# Substitutions in a minibinder against a HEPN AbiU2-like domain

The target was a HEPN AbiU2-like domain-containing protein from Hyphomicrobiales.

Target sequence: MAIHEHELDKIKHALGDMCIAWAHLEEACFVILFYTMSSVELSAYELIRNELDFRGALQVCKGHAVANHWERHSDHIPILVDMIDGEIRSARNRLIHDPITDGVHSYVRTSNVTRYRKSPHKLHVEIGTYTDVSSEEIYALTRSIRALERYAGAIIQYLDWLDGERQIKWEFPSMELAQLGAHFAITEYTQIAKSRGSAR

Starting minibinder sequence: MSREILGLEKVRKMMKRLAEAVMNGEVGDDVELLEEILEFVELFIKELESSEDSEEVREALEEAKEEKEIVEKKIEEAKKKQ

Here is the predicted structure of the unmutated complex.
């Protein structure tokens, strides 16, 4: 019982770290949104921001970057969005919404609550499952979220330099290095997540 | 069966660009930054060594090992100046 109690404490701590890191990533992405909408008055931007959820903000960032043909680094914003709005956002959402309970050998998150989804033709019923959860996996996810925040931060520094209104100096190779950091952190998380088994 | 986040060719190009920046002095003598670049080169080498063998992977691995040497030399030079 001591191993399970110690692991639960680590899971609680890891979830806390994850939520804090996620909030920072969200804030960084909204700063990017602000820069992509630089022709919009601040008060108008705030009204628009208040109507967007995070995924909506990501899609607006991506769409604006493409539409404005931002120069030699224009693919960074779409790449950042795609890195966030895939496995990482999905994994974070599952950890926030699924109950975590005792399994045979490890803690598990359970999707044993039937979910209904609307589709063009009918409600879809998702069948619940048991998926192993470990503090190691949550910490790896958190490292990915922090690497994505650093990538967003590097993009912000570049956008601020382009704007020319601030003294923040853009330094090569900040965006490239942060993108690689995010790539390797997500790869690590994916390998750890891929190794998990179902509790029985 | 996880999907690659960036493709092999994109990471390969980025590593080449970083190694060139190190060689050309664009990174200067910033040992912390140089060591971060070295860590990423080493992670890339590990990723390639665990990949399915192919001509493309073997070429990328050979290039990455050369890039590692470039960065290691620069780190030694930067440390001597400190």
């Amino acid at each position: 019982m001591a191993i399970h109690e110690h692991e639960l404490d680590k899971i609680k701590h890891a979830l806390g770290d994850m939520c804090i890191a996620w909030a920072h990533l969200e804030e960084a992405c909204f700063v990017i949104l602000f820069y992509t909408m630089s022709s919009v008055e601040l008060s108008a931007y705030e009204l628009i921001r208040n109507e967007l959820d995070f995924r909506g903000a990501l899609q607006v960032c991506k769409g604006h970057a493409v539409a404005n043909h931002w120069e030699r680094h224009s693919d960074h914003i779409p790449i950042l969005v795609d890195m966030i709005d895939g496995e990482i956002r999905s994994a974070r959402n599952r950890l926030i919404h699924d109950p975590i309970t005792d399994g045979v050998h490890s803690y598990v998150r359970t999707s044993n609550v039937t979910r209904y989804r609307k589709s063009p033709h009918k409600l879809h019923v998702e069948i619940g499952t048991y998926t192993d959860v470990s503090s190691e996996e949550i910490y790896a996810l958190t490292r990915s979220i922090r690497a994505l925040e650093r990538y967003a931060g590097a993009i912000i520094q570049y956008l601020d330099w382009l704007d020319g209104e601030r003294q923040i100096k853009w330094e090569f190779p900040s965006m490239e290095l942060a993108q690689l950091g995010a790539h390797f952190a997500i790869t690590e998380y994916t390998q750890i997540a891929k190794s998990r088994g179902s509790a029985r | 069966m996880s999907r690659e986040i960036l493709g092999l060719e994109k990471v390969r190009k980025m590593m080449k660009r970083l190694a060139e920046a190190v060689m050309n002095g664009e990174v200067g003598d910033d040992v912390e930054l140089l060591e971060e670049i070295l860590e990423f080169v080493e992670l890339f080498i590990k990723e390639l060594e665990s990949s399915e063998d192919s001509e493309e992977v073997r070429e990328a691995l050979e290039e990455a090992k050369e890039e590692k040497e470039i960065v290691e030399k620069k780190i030694e030079e930067a440390k001597k100046k400190q």

All structures here were predicted, and every statement about binding was computed from them rather than measured.

## 1. F40Y

F40Y, in the binder's second helix, was predicted to strengthen binding and became the running best. F40 had rested against target residues L177, L180, G181 and F184, and tyrosine kept all of these except L180. Elsewhere, binder A21 reached target P173 and binder E47 settled against target F184. Tyrosine preserves the aromatic ring while adding a hydroxyl, but no new hydrogen bond appeared, so the benefit may have come from a small adjustment in fit.

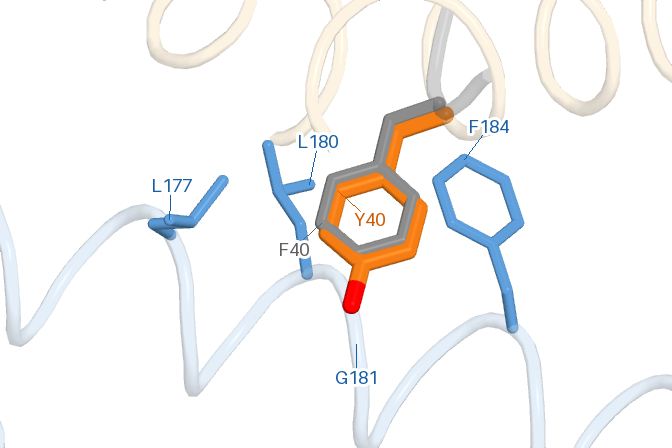
F40Y beside target L177, L180, G181 and F184, with the old side chain gray, the new one orange and target residues blue. Only one of the repeated predictions is pictured each time, with dashes for its possible hydrogen bonds; some don't hold up in repeat predictions, and the text doesn't count them.

## 2. E26W + E47Q

E26W + E47Q was expected to give a weaker binder and was dropped. In a binder loop, tryptophan leaned on target E171, which E26 had only grazed. In the second helix, glutamine gave up E47's hydrogen bond to target H183 and its close fit against F184, while binder V11 lost target L180. These losses may have outweighed the new contact, though neither substitution was tested alone.

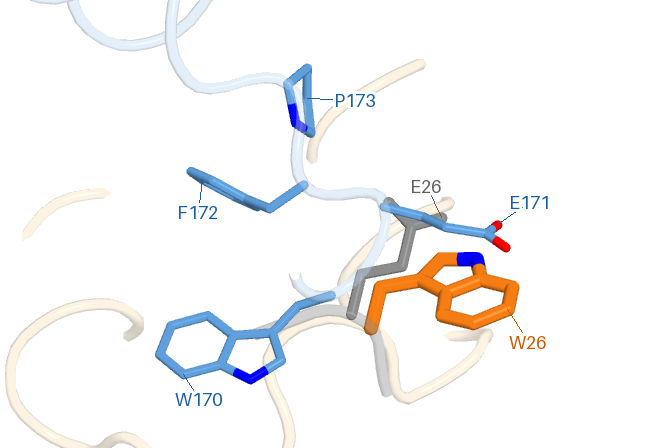
E26W near target W170, E171, F172 and P173.

## 3. M15V

M15V was predicted to be harmless but no improvement, so methionine stayed. In the first helix, M15 had lain against target L180, which the shorter valine scarcely reached, and binder F44 also lost target F184. These contacts seemed dispensable in this design.

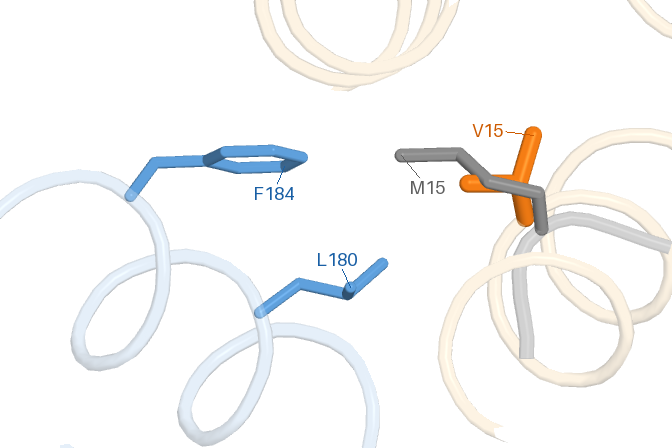
M15V with target L180 and F184.

## 4. K10L + L43F

With K10L + L43F, the design was predicted to bind much more weakly, and neither substitution was kept. Leucine in the first helix met target I79, whereas lysine had hovered near D75, I79 and Q179. In the second helix, F43 still touched target F184, but binder E47 no longer did. Removing a positive charge near D75 or crowding F184 with a ring could each have contributed.

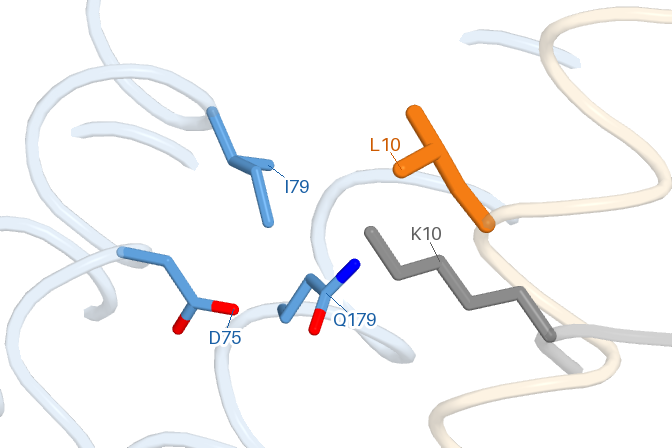
K10L alongside target D75, I79 and Q179.

## 5. L6I + R17E

L6I + R17E was predicted to destabilize the complex and was set aside. In the binder's opening loop, L6 had nestled against target M83, Q179 and H183, with a backbone hydrogen bond to H183. R17, in the first helix, had touched target P173 and hydrogen-bonded to the backbone of E171. Neither replacement held a lasting contact, and the binder shifted. Isoleucine branches closer to the backbone than leucine, which may have unsettled the loop.

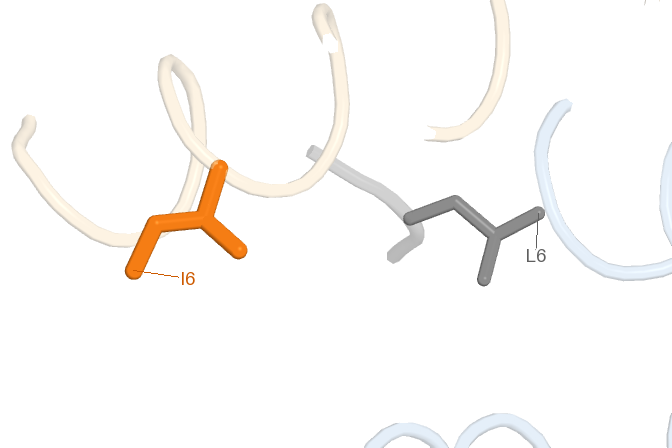
L6I with the old binder laid onto the new pose and no target residue near enough to draw.

## 6. L33I

L33I was predicted to leave binding essentially unchanged, and leucine remained. Both side chains touched target F172 from the second helix, suggesting that either branching pattern could supply this hydrophobic contact.

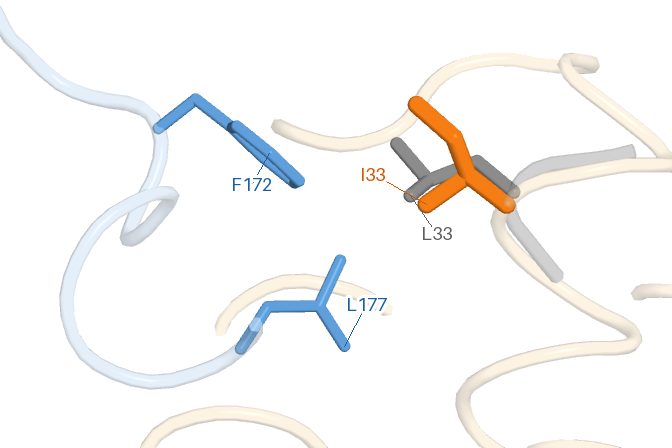
L33I next to target F172 and L177.

## 7. Y40Q

Y40Q was predicted to weaken binding, so tyrosine stayed. Glutamine touched target L180 and F184 but gave up L177 and G181. Binder I37 picked up L177, while binder V11, L18 and A21 lost their respective contacts with L180, L177 and P173. A flexible amide was probably a poor replacement for a broad ring on this nonpolar surface.

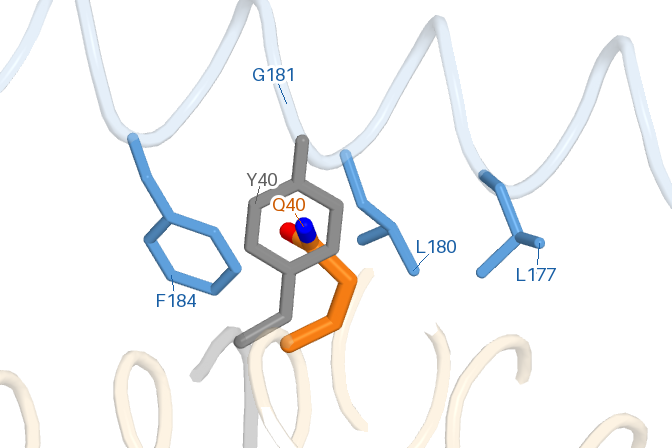
Y40Q among target L177, L180, G181 and F184.

## 8. E36I + L43Y

E36I + L43Y, both in the second helix, was expected to yield a much weaker binder and was discarded. Isoleucine only brushed target L177, against which E36 had rested, while Y43 kept the contact with target F184. These modest changes did not explain so large a drop. Both trials with a ring at position 43 fared badly, but each included another substitution.

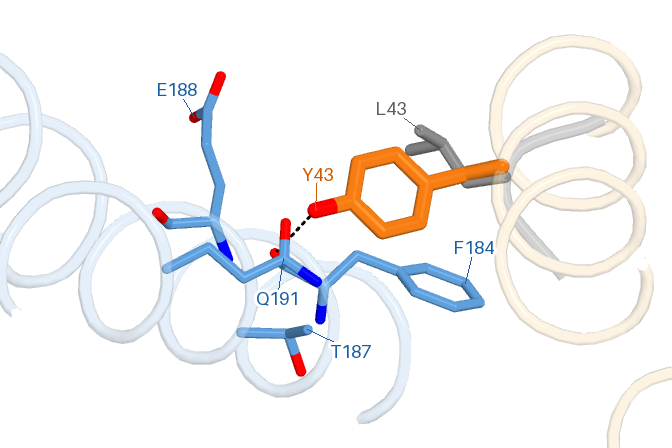
L43Y with target F184, T187, E188 and Q191.

## 9. E4G + V27I

E4G + V27I was predicted to stabilize the complex, and both loop substitutions joined F40Y in the running best. E4 had no stable partner, and glycine just approached target D82 and M83. At position 27, contact moved from target F172 to P173. Binder R17 gained F172 and binder L33 and I37 gained L177, while L33 left F172, A21 left P173 and V11 left L180. The larger isoleucine may have improved the local fit, or glycine may have helped by removing a negative charge near D82; the trial could not separate these effects.

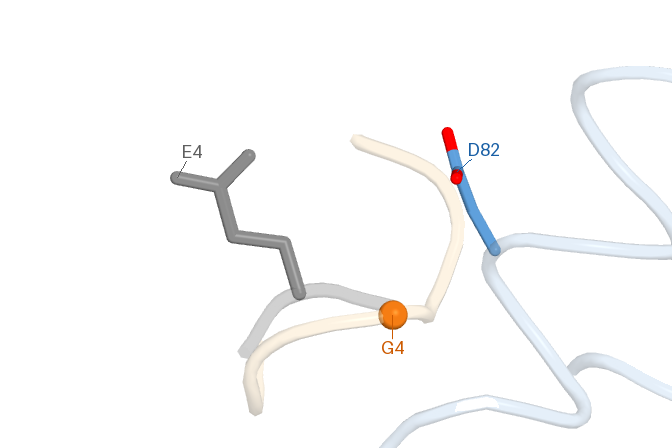
E4G near target D82.

## 10. M14Y + R17Y

M14Y + R17Y was predicted to be very harmful and was not kept. In the first helix, Y14 retained methionine's target partners E176, Q179 and L180, while position 17 switched from target F172 to E176. Two rigid rings may have fitted less well than two flexible chains, although the contacts alone did not account for the size of the loss.

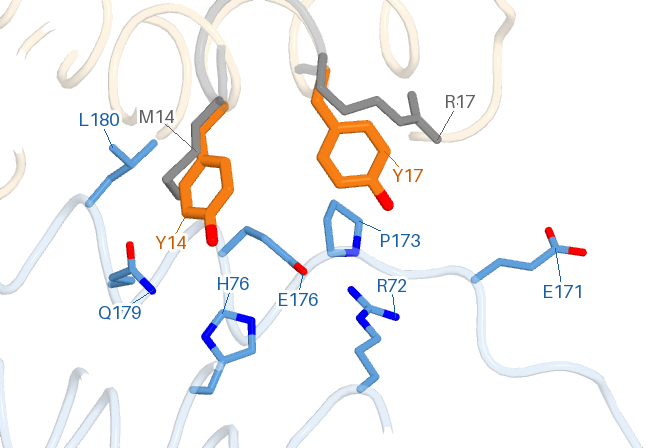
M14Y + R17Y with target residues including P173, E176, Q179 and L180.

## 11. V11Q + F44W

The V11Q + F44W variant was predicted to bind more weakly, leaving the running best unchanged. Q11, in the first helix, added hydrogen bonds to target Q179 and H183, and W44, in the second, stayed against F184. Binder M14 and R17 also gained contacts, including a salt bridge from R17 to target D75. However, binder I5 lost H183, and L6 lost both Q179 and its backbone hydrogen bond to H183. Glutamine may have competed with the opening loop for the same partners, so that new hydrogen bonds came at the price of existing interactions.

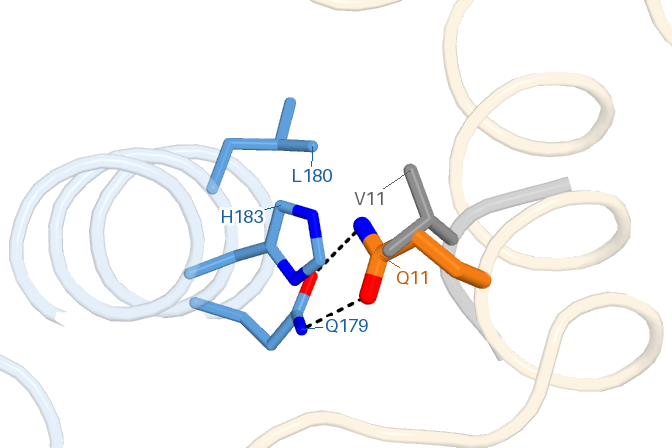
V11Q beside target Q179, L180 and H183, with the old binder laid onto the new pose.

## 12. I27T + L33S

I27T + L33S was predicted to weaken binding and was dropped. Threonine only skimmed target F172 and P173, serine lost leucine's hold on L177, and binder R17 came away from F172. Smaller, polar side chains probably covered this hydrophobic patch less effectively.

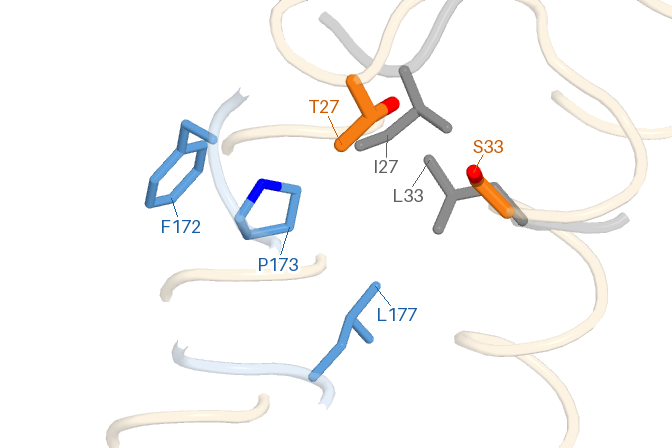
I27T + L33S near target F172, P173 and L177.

## 13. L18K

L18K was predicted to destabilize the complex severely, so leucine stayed. From the first helix, L18 had rested on target P173 and L177; with lysine, the binder could not be placed reliably. A likely reason was the cost of burying a charge among nonpolar residues.

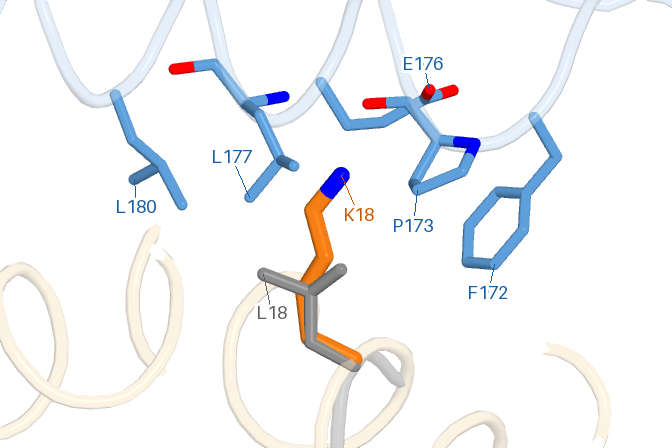
L18K laid onto the earlier design's pose, with target F172, P173, E176, L177 and L180.

## 14. I5Q + R17E

I5Q + R17E was expected to bind about as well as the running best and was not adopted. Position 5 exchanged packing against target H183 and I186 for a hydrogen bond to T190. Position 17 lost target F172, and binder L6 lost its backbone hydrogen bond to H183. The new bond may have offset these losses. Because R17E was tolerated here, L6I became the likelier culprit in trial 5, although the surrounding designs differed.

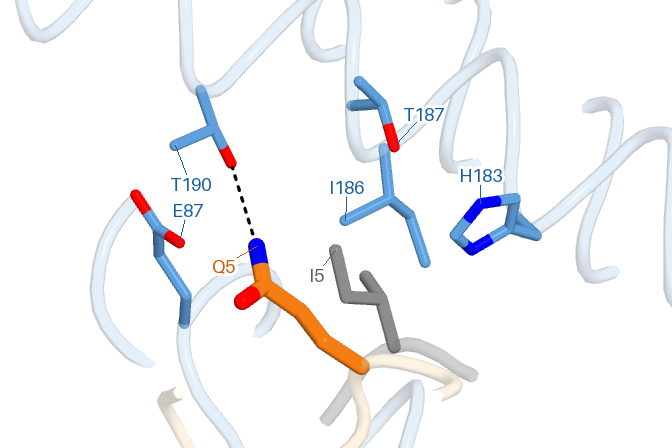
I5Q with target E87, H183, I186, T187 and T190.

## 15. G4W + M14R

G4W + M14R was predicted to be harmless, without displacing the running best. W4 found no lasting partner. R14 preserved methionine's packing while adding a salt bridge to target D75 and a hydrogen bond to Q179. Other gains included a salt bridge between binder E36 and target R150, but binder A21, I27 and I37 lost F172, P173 and L177, respectively. The gains and the hydrophobic losses may have cancelled.

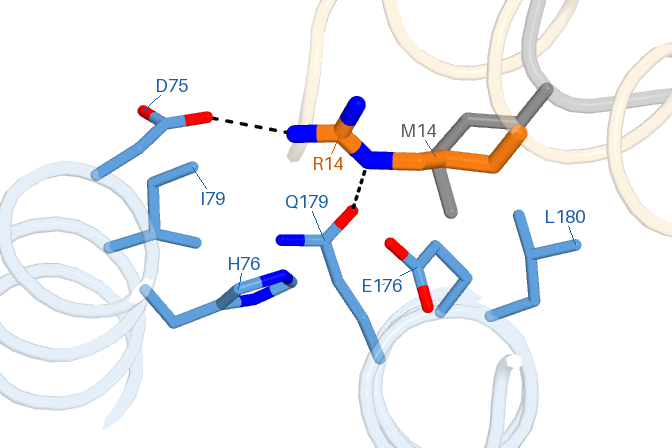
M14R among target D75, H76, I79, E176, Q179 and L180.

## 16. I5P + M15F

With I5P + M15F, the design was predicted to bind more tightly and became the running best. Proline kept target H183 and I186 and added M83, while F15 touched L180 and F184 as methionine had. Proline restricts the backbone and may have steadied the opening loop, and phenylalanine may have filled its space more fully. Neither could be credited alone.

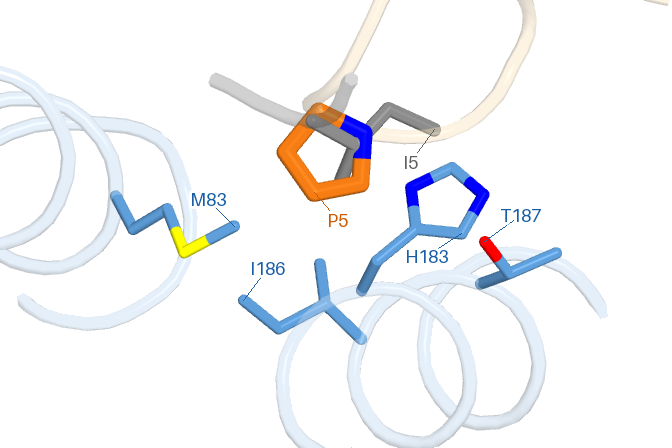
I5P beside target M83, H183, I186 and T187.

## 17. E26D + Y40F

E26D + Y40F was predicted to be harmful and was rejected. The shorter aspartate lost a glancing contact with target F172, while F40 touched the same target residues as tyrosine: L177, L180, G181 and F184. The result agreed with the preference for tyrosine in trial 1, although E26D may have contributed and the contacts did not reveal a role for the hydroxyl.

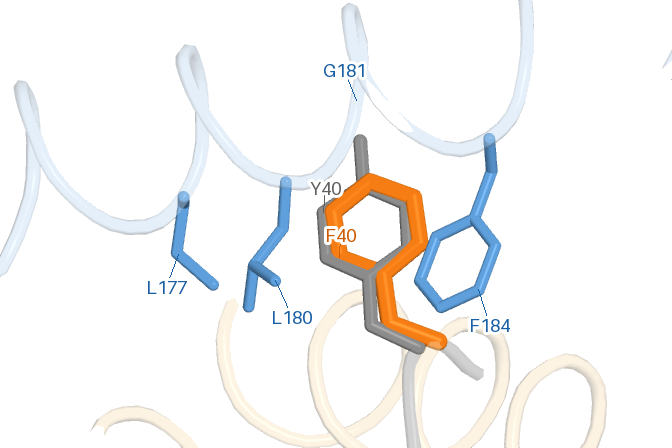
Y40F with target L177, L180, G181 and F184.

## The final design and what the target favors

The best design came from trial 16 and carried E4G + I5P + M15F + V27I + F40Y. It was expected to be a much stronger binder than the starting design, and its interface was predicted with confidence.

Final sequence: MSRGPLGLEKVRKMFKRLAEAVMNGEIGDDVELLEEILEYVELFIKELESSEDSEEVREALEEAKEEKEIVEKKIEEAKKKQ

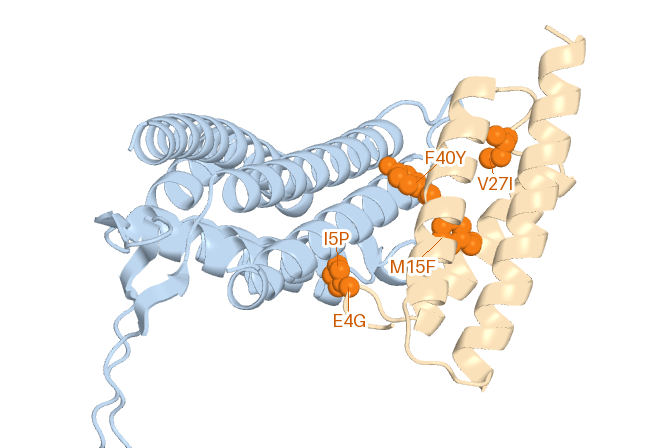
The whole final complex, with the target pale blue, the binder pale orange and side chains that differ from the start as orange spheres.

The predictions favored hydrophobic coverage of target L177, L180, G181 and F184, extending to F172 and P173 in the adjoining loop. The clearest preferences in the binder were tyrosine over phenylalanine or glutamine at position 40, and leucine over lysine at 18. Paired substitutions also supported nonpolar side chains at 15, 27 and 33. Around target H183, the favored arrangement placed binder P5 and L6 in the opening loop, with a small hydrophobic V11 and a hydrogen bond from E47. Binder M14 lay across target E176, Q179 and L180, and binder K10 paired with target D75.

The predictions disfavored charged or small polar side chains on the patch around target P173 and L177. Less certainly, since the evidence came from pairs, they argued against aromatic rings at binder positions 14, 17 and 43, and against replacing L6, K10, V11 or E47. Extra hydrogen bonds and salt bridges brought no predicted gain when existing packing was lost along the way.